A lone arginine, on a loop just past a helix rich in aspartate and glutamate, stood out in an otherwise largely acidic site on nitrogen regulatory protein P-II from a hydrothermal vent metagenome. The binder was an antibody Fv. All structures and binding effects described here, however plausible, were predicted and never measured.

The target sequence was: MKLIRCYTRAENLDNIREKLFEAGAPGMSVMDALGIGKPLSQVEATGSDDASYLPQFKKRIMIEVAVDDKDCDDLVATLAEVCRTGSLGDGKIFIIPLDDAVRVRTGERGTQSLY

The starting design was: VH: EVQLQQSGPELVQPGASVKISCKTSGYDSIFDIFHWVKQSHGKSLEWIGGIFALFDRISYKQSFKDKATLTVDKSSSTAYMELNSLTSEDSAVYYCATMKGRYWGQGTLVTVSA VL: DILLTQSPAILSVSPGERVSFSCRASQSIGRRLHWFQQRINGSPRLLIEYASKSFSGIPSRFSGSGSGTDFTLTINSVESEDIADYYCQQGYDKPRTFGSGTKLEIK

Computed backbone of the complex, before any changes:
Amino acid sequence: MKLIRCYTRAENLDNIREKLFEAGAPGMSVMDALGIGKPLSQVEATGSDDASYLPQFKKRIMIEVAVDDKDCDDLVATLAEVCRTGSLGDGKIFIIPLDDAVRVRTGERGTQSLY
Amino acid sequence: EVQLQQSGPELVQPGASVKISCKTSGYDSIFDIFHWVKQSHGKSLEWIGGIFALFDRISYKQSFKDKATLTVDKSSSTAYMELNSLTSEDSAVYYCATMKGRYWGQGTLVTVSA
Amino acid sequence: DILLTQSPAILSVSPGERVSFSCRASQSIGRRLHWFQQRINGSPRLLIEYASKSFSGIPSRFSGSGSGTDFTLTINSVESEDIADYYCQQGYDKPRTFGSGTKLEIK
Repeated sequence: MKLIRCYTRAENLDNIREKLFEAGAPGMSVMDALGIGKPLSQVEATGSDDASYLPQFKKRIMIEVAVDDKDCDDLVATLAEVCRTGSLGDGKIFIIPLDDAVRVRTGERGTQSLY
Repeated sequence: EVQLQQSGPELVQPGASVKISCKTSGYDSIFDIFHWVKQSHGKSLEWIGGIFALFDRISYKQSFKDKATLTVDKSSSTAYMELNSLTSEDSAVYYCATMKGRYWGQGTLVTVSA
Repeated sequence: DILLTQSPAILSVSPGERVSFSCRASQSIGRRLHWFQQRINGSPRLLIEYASKSFSGIPSRFSGSGSGTDFTLTINSVESEDIADYYCQQGYDKPRTFGSGTKLEIK
């Protein structure tokens, strides 16, 4: 089992929801986040260090999907397709192994609790 | 424009090996899965396996696990499939595909002479 | 492995007719069924993904339906360029599998 955790631009949410459920995602959770990436050096671009290029928090969404190992790569490829522009702010995808999962309503465990 | 260009046809002896290339252009294929498909003459399509280039993660159909070896050269956006210990049953057209089958190579004919 | 059974093996129709291709899965695969066209000497071409989703570049006469185990590809007015073999493929489980195909002939 894997937990896929994706940080991305908020405008991607509707397309991600559509594409992941079409690809067989059993469900997904979305959270608001604020993120900072490593900035490009302004000194290299302008020859000056007077710009305050401290990274600023940017609004992001964080999406989580828990899936069986066999489905993980297809969902990761789908997320990359939807999220990628080649520019700063495309986000990150983390792949986190899961020891177990529990459906609270029924007590089902493991992959059957995800689907 | 997305293109998958495969290496040319191969005529080989039984017991030899062949390595088929699939070069992509027009998108960043490193973030995608390269699939390989066999089609014997007059027959249906048969999935051989796939390689997720970013992770070098490979899955094979069980019947091809000892027949095929999938690799990728990320710097050239080129996927490879090596077929070993060829027999006449390996004579077929072999395709690569990406973007969940939206783009296919032109196919590579492999003929194993008796 | 998930078996895909296509029927019939051959469809022979007149131009302008509606034609339907059947694909049945040996287990429920949700909507993870894709349709491909292959013309003689050509590579496979994706027509419909996820049972019913079309995309630009595919003529609107092609449509797909179904979920679970029973799936249908439909051409609502067949044209001569549609002479080809048609395959279904499941993306639900590994190994990926294809149906045996249906050959479309135009009278």

Binder residues carry the prefix H: (heavy chain) or L: (light chain), and target residues carry none. Numbering is sequential along each chain and follows no antibody scheme. Each mutant was made from the incumbent, the best design so far, which was initially the starting design.

The first mutant changed R to T at position H:57 and I to V at H:58, both in CDR-H2. The arginine had lain against D73 in a salt bridge, while the isoleucine had no lasting contact. Predicted binding was far weaker. No reliable pose emerged, perhaps because threonine was too short to engage D73.

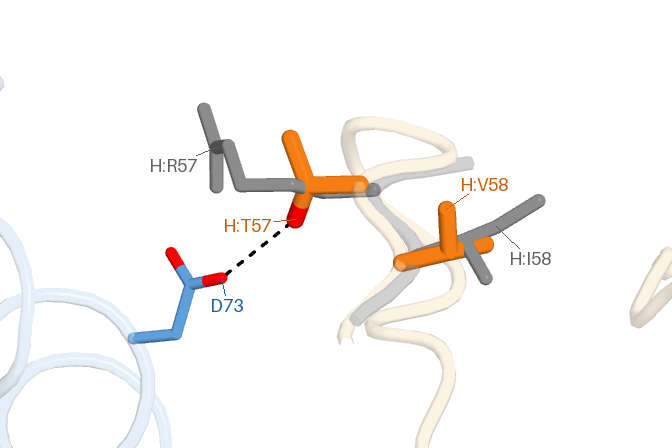
R to T at H:57 and I to V at H:58 near D73, with old side chains gray, new ones orange and target residues blue. The close-ups each come from a single predicted structure, whose polar contacts are dashed; only those that persist from model to model count as bonds in the text.

In the same loop, F to Y at position H:52 was paired with F to E at H:55. H:F52 had covered D73, V76 and A77, and H:F55 had touched V76 and I95. The mutant ranked far worse and could not be placed with confidence. A carboxylate probably suited this hydrophobic patch poorly, though the added hydroxyl may also have mattered.

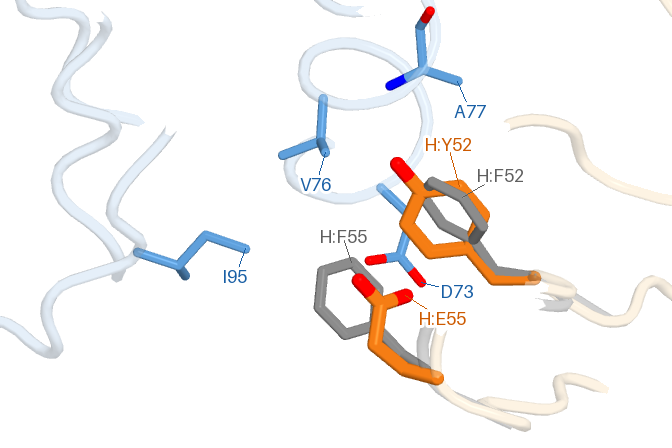
F to Y at H:52 and F to E at H:55, laid onto the incumbent's pose beside D73, V76, A77 and I95.

Next came I to T at position H:30, which had no stable partner, and M to T at H:99, which had grazed E81. The predicted effect was negative. The pose was uncertain, and such sparse original contacts did not explain the loss.

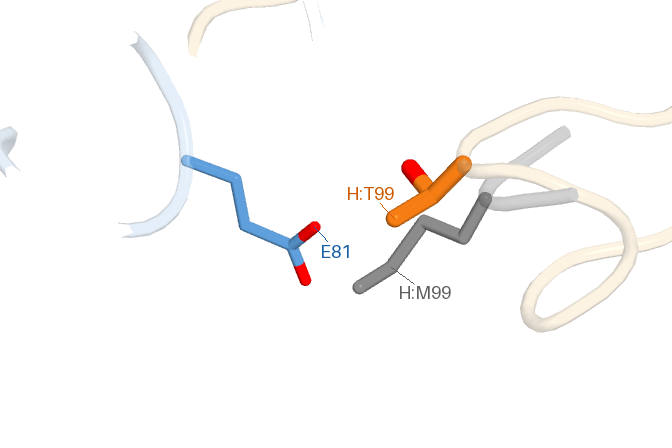
M to T at H:99, beside E81.

Another mutant combined D to N at position H:28 with I to P at H:33. The aspartate had formed a salt bridge with R84, the site's lone arginine, and the isoleucine had rested on D73. Predicted affinity decreased sharply, with no dependable pose. Either the lost charge or a proline distorting CDR-H1 could have been responsible.

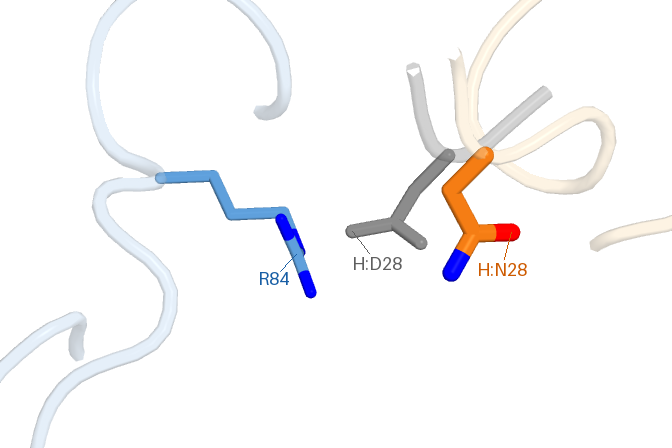
D to N at H:28, laid onto the incumbent's pose beside R84.

On the light chain, K to R at position L:53 accompanied D to Q at L:93. The lysine had paired with E22 close to the like-charged K19, and the aspartate had brushed K70. This mutant ranked much worse, and its placement was unresolved. The bulkier arginine may have fitted poorly near K19, or a weak attraction to K70 may have been lost.

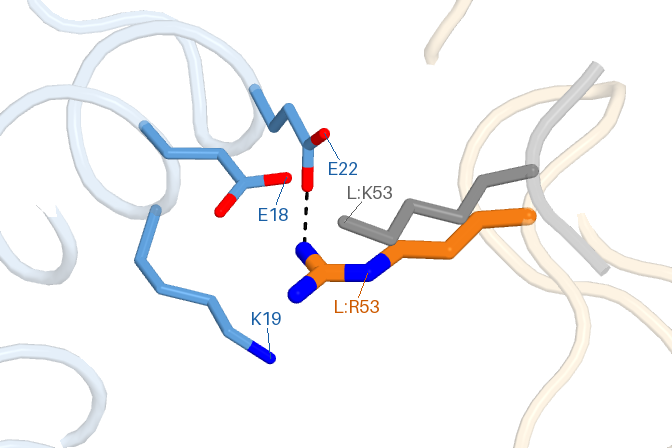
K to R at L:53, with E18, K19 and E22.

M to R at position H:99 was then tried with G to V at L:91. The methionine had only skimmed E81, and the glycine had no consistent contact. Predicted affinity increased, and the mutant became the incumbent. H:R99 lay against E81 and formed a salt bridge with it, while L:V91 found no partner. The new charge pair was the likelier cause, although the mutations were not separated.

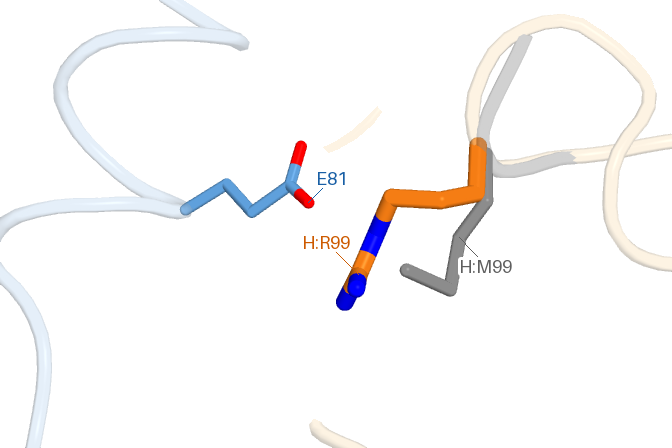
M to R at H:99, beside E81.

The following mutant carried F to H at position H:31 and R to G at H:57. The phenylalanine had leaned on A80 and R84, and the arginine had paired with D73. The predicted effect was strongly negative, and no trustworthy pose was found. Glycine offered D73 no side chain, and histidine was probably a poorer packing partner for A80 and R84.

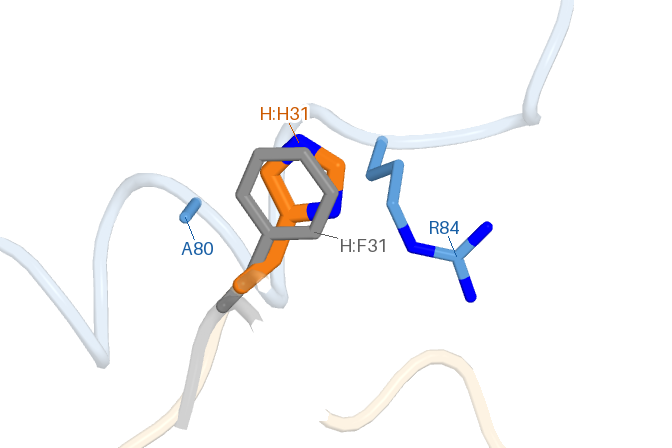
F to H at H:31, with A80 and R84.

R to T at position H:57 returned alongside R to M at H:99, replacing the arginines that bridged to D73 and E81, respectively. Predicted binding was much weaker. The complex had no settled geometry, plausibly because both charge pairs with the acidic helix were removed together.

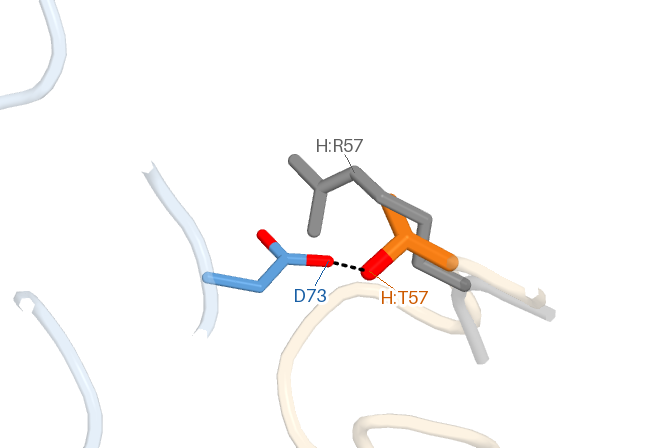
R to T at H:57, beside D73.

I to L at position H:33 was combined with E to N at framework position L:49. The isoleucine now touched D73 and D74, and the glutamate sat near the like-charged E22. The pair ranked far worse and gave no reliable pose. Any relief of repulsion was apparently outweighed, perhaps by leucine's different branching.

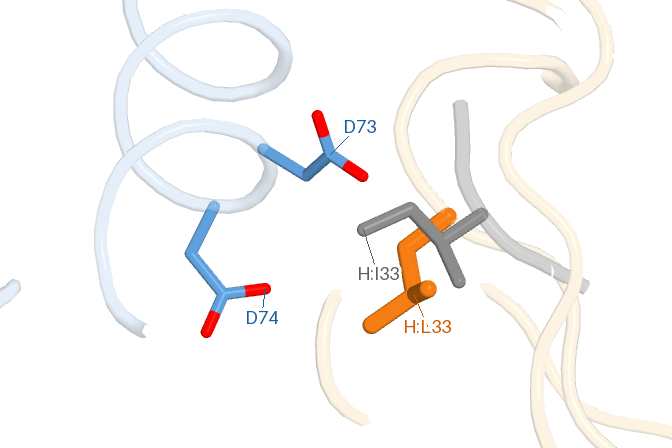
I to L at H:33, laid onto the incumbent's pose beside D73 and D74.

F to I at position H:31 replaced the ring against A80 and R84, while D to Q at L:93 altered a marginal neighbor of K70. A large decrease in predicted affinity followed, and the pose was undetermined. A flat ring may have suited R84 better than a branched chain, but L:Q93 had also appeared in an earlier poor mutant.

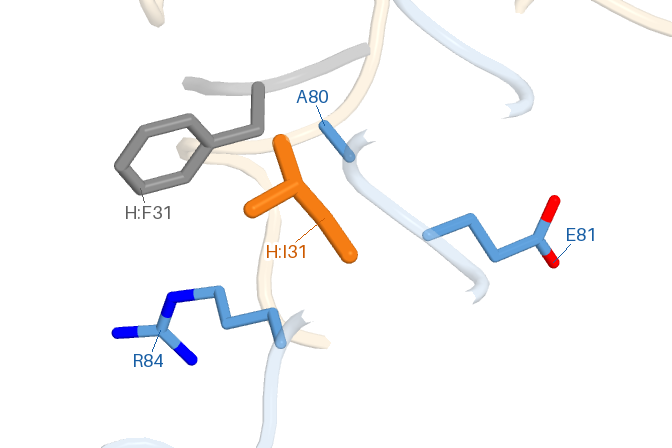
F to I at H:31, with A80, E81 and R84.

The next pairing was I to R at position H:33, which touched D73 and D74, and Y to Q at L:92, which made a backbone hydrogen bond to K70. Predicted binding was weaker. H:R33 bridged to D74 and the backbone bond survived, but the pose shifted. Packing was gained on D73, A77 and E81 and lost between H:D28 and R84, H:F52 and V76, and H:F55 and I95. The rearrangement seemingly cost more than the salt bridge returned.

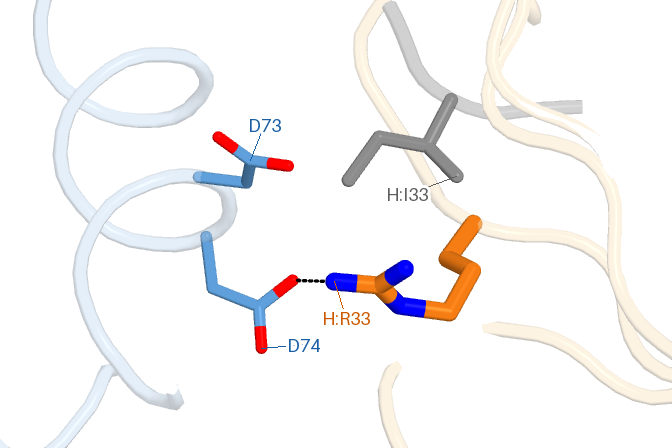
I to R at H:33, with D73 and D74.

R to H at position H:57 and R to Y at L:96 replaced the salt-bridge partners of D73 and D74, respectively. The predicted effect was positive, and both mutations were carried forward. H:H57 rested on D73 and hydrogen-bonded to it, whereas L:Y96 hardly reached D74. H:R99 moved its packing from E81 to A77 and took over a hydrogen bond to T78 from H:K100. Position H:57 thus appeared to need a polar group that reached D73, but not necessarily an arginine.

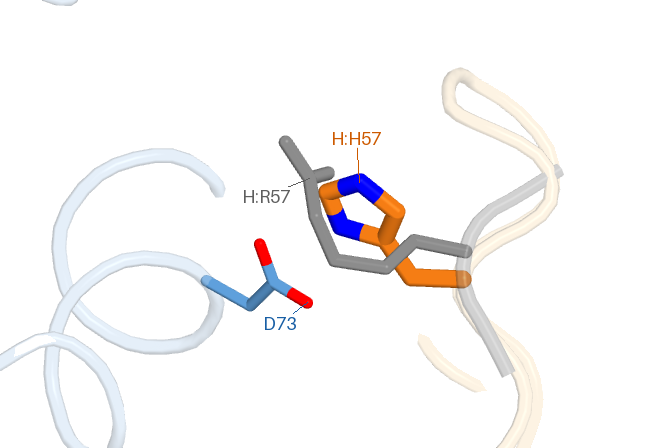
R to H at H:57, beside D73.

Two aromatic residues were then changed, F to Y at position H:31, against A80 and R84, and Y to N at L:50, against E22 and A23. The mutant ranked worse. H:Y31 kept its packing and added a hydrogen bond to R84, while L:N50 traded packing for a hydrogen bond to the E22 backbone. Salt bridges from H:R102 to E81 and L:R32 to D71 disappeared, and the new bonds probably failed to compensate.

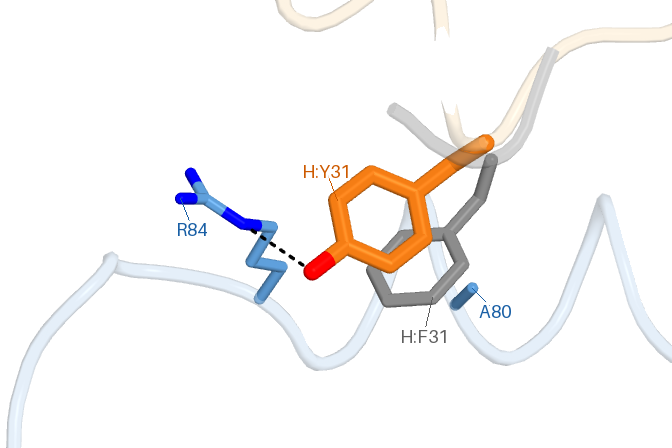
F to Y at H:31, with A80 and R84.

F to L at position H:55, by then packed only against I95, came with S to L at L:54, which had no steady partner. Predicted binding was stronger, making this the incumbent. H:L55 retained the I95 contact, and L:L54 gained none. A smaller hydrophobic residue may have fitted more comfortably, but the contacts did not explain the gain.

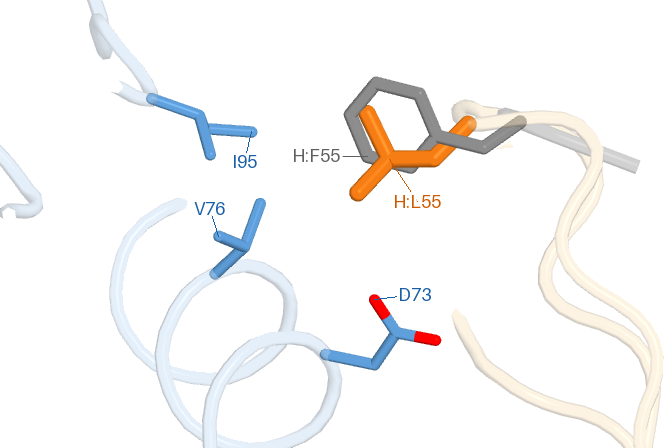
F to L at H:55, with D73, V76 and I95.

A further mutant joined F to I at position H:34, without a lasting contact, to K to H at H:100, which now only grazed E81. It ranked better and replaced the incumbent. H:I34 stayed off the target, but H:H100 lay against D74 and hydrogen-bonded to it. D74 also gained a salt bridge from H:R99 and a hydrogen bond from L:Y50, while losing packing from H:I33 and H:R99. Elsewhere, L:R32 bonded to the G24 backbone, and H:R102 no longer sat near K19. The polar network around D74 plausibly accounted for the improvement.

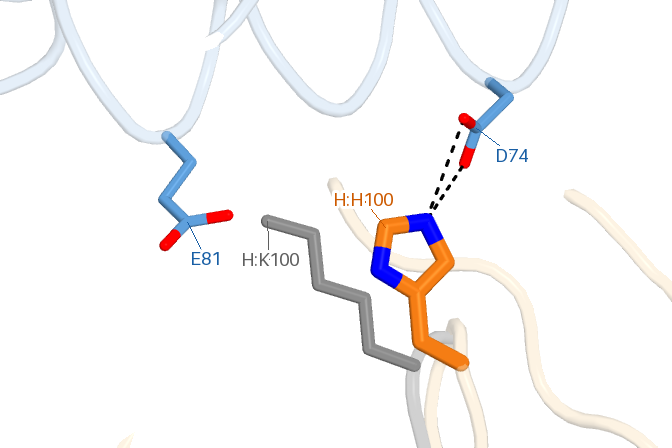
K to H at H:100, with D74 and E81.

F to L at position H:52 was tested with R to K at H:99. The ring had spanned D73, V76 and A77, and the arginine had bridged D74 and E81 while contacting A77 and T78. Predicted affinity decreased greatly. H:L52 touched only D73, and H:K99 kept A77 and T78 but neither salt bridge. Hydrogen bonds from H:H100 and L:Y50 to D74 also vanished. Both replacements, though conservative, probably lacked the breadth to span their partners.

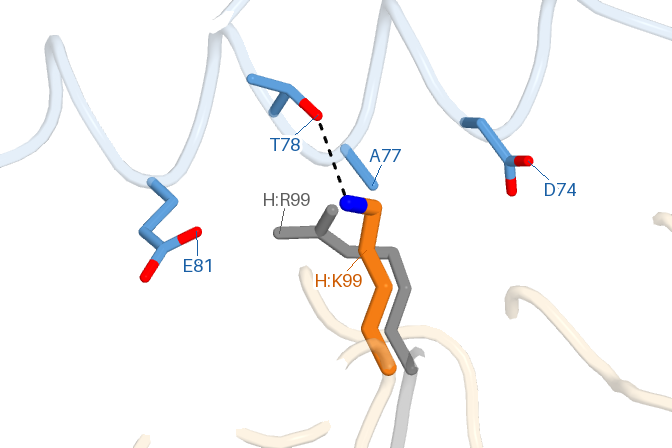
R to K at H:99, with D74, A77, T78 and E81.

R to T at position L:32 was coupled with D to F at L:93. The arginine had held D71 and the G24 backbone despite the nearby charge of K70, which the aspartate only brushed. The predicted effect was negative. L:F93 settled against K70, but L:T32 made no stable contact, and H:R99 lost its bond to T78. The added packing apparently could not replace these polar links.

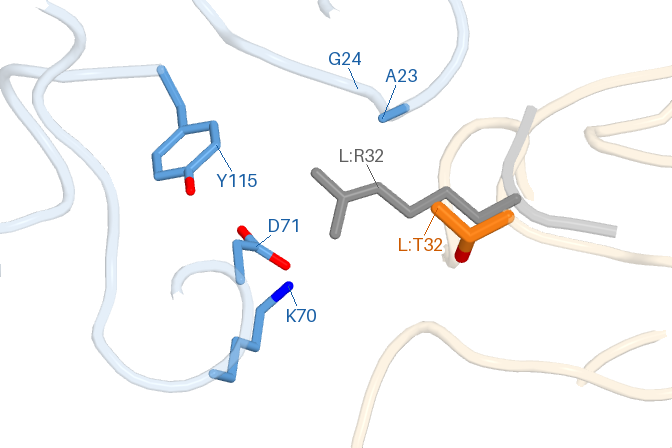
R to T at L:32, with A23, G24, K70, D71 and Y115.

L to Y at position H:55, the neighbor of I95, was made together with R to I at L:32, the partner of D71 and G24. Predicted binding was far weaker. H:Y55 still met I95, but L:I32 scarcely reached A23 and G24, and L:Y50 lost its bond to D74. Removal of the arginine was again a likely cause, though the tyrosine could have contributed.

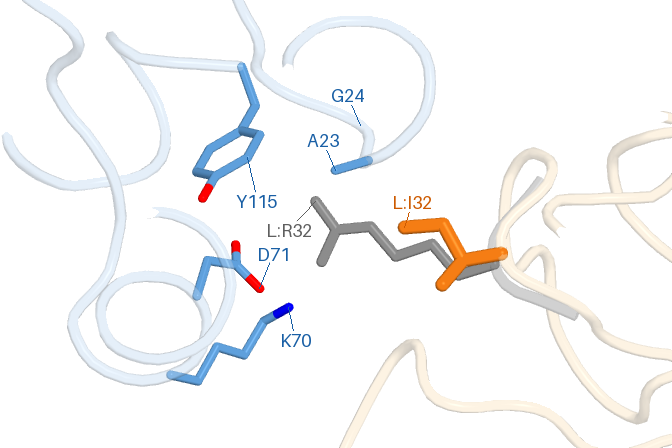
R to I at L:32, with A23, G24, K70, D71 and Y115.

The best design overall was therefore the incumbent carrying H:I34, H:L55, H:H57, H:R99, H:H100, L:L54, L:V91 and L:Y96. It ranked far better than the starting design, and its interface was predicted with confidence.

Its sequence was: VH: EVQLQQSGPELVQPGASVKISCKTSGYDSIFDIIHWVKQSHGKSLEWIGGIFALLDHISYKQSFKDKATLTVDKSSSTAYMELNSLTSEDSAVYYCATRHGRYWGQGTLVTVSA VL: DILLTQSPAILSVSPGERVSFSCRASQSIGRRLHWFQQRINGSPRLLIEYASKLFSGIPSRFSGSGSGTDFTLTINSVESEDIADYYCQQVYDKPYTFGSGTKLEIK

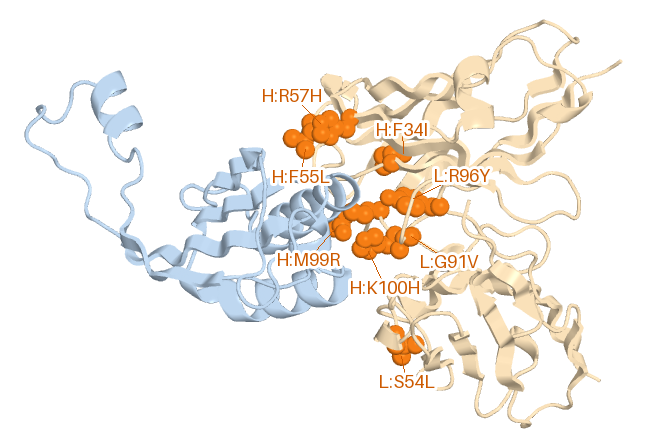
The final complex, with the target pale blue, the binder pale orange and side chains that differ from the start as orange spheres.

Because mutations came in pairs, the preferences of individual positions remained inferences. The predictions favored a binder that met the acidic helix with well-placed donors: arginine at H:99 between D74 and E81, histidines at H:57 and H:100 for D73 and D74, and arginine at L:32 for D71. Further charge pairs joined H:D28 to R84, H:R102 to E81, and L:K53 to E18 and E22. For packing, they favored phenylalanine at H:31 and H:52, isoleucine at H:33, tyrosine at L:50 and leucine at H:55 against I95. They disfavored short side chains at H:57 and L:32, a carboxylate facing V76 and I95, and loss of the rings at H:31, H:52 or L:50. Positive charge alone was not enough on this acidic surface, since mutants with arginine at H:33 or lysine at H:99 ranked worse, and the favored side chains were those that reached their partners while leaving neighboring contacts largely intact.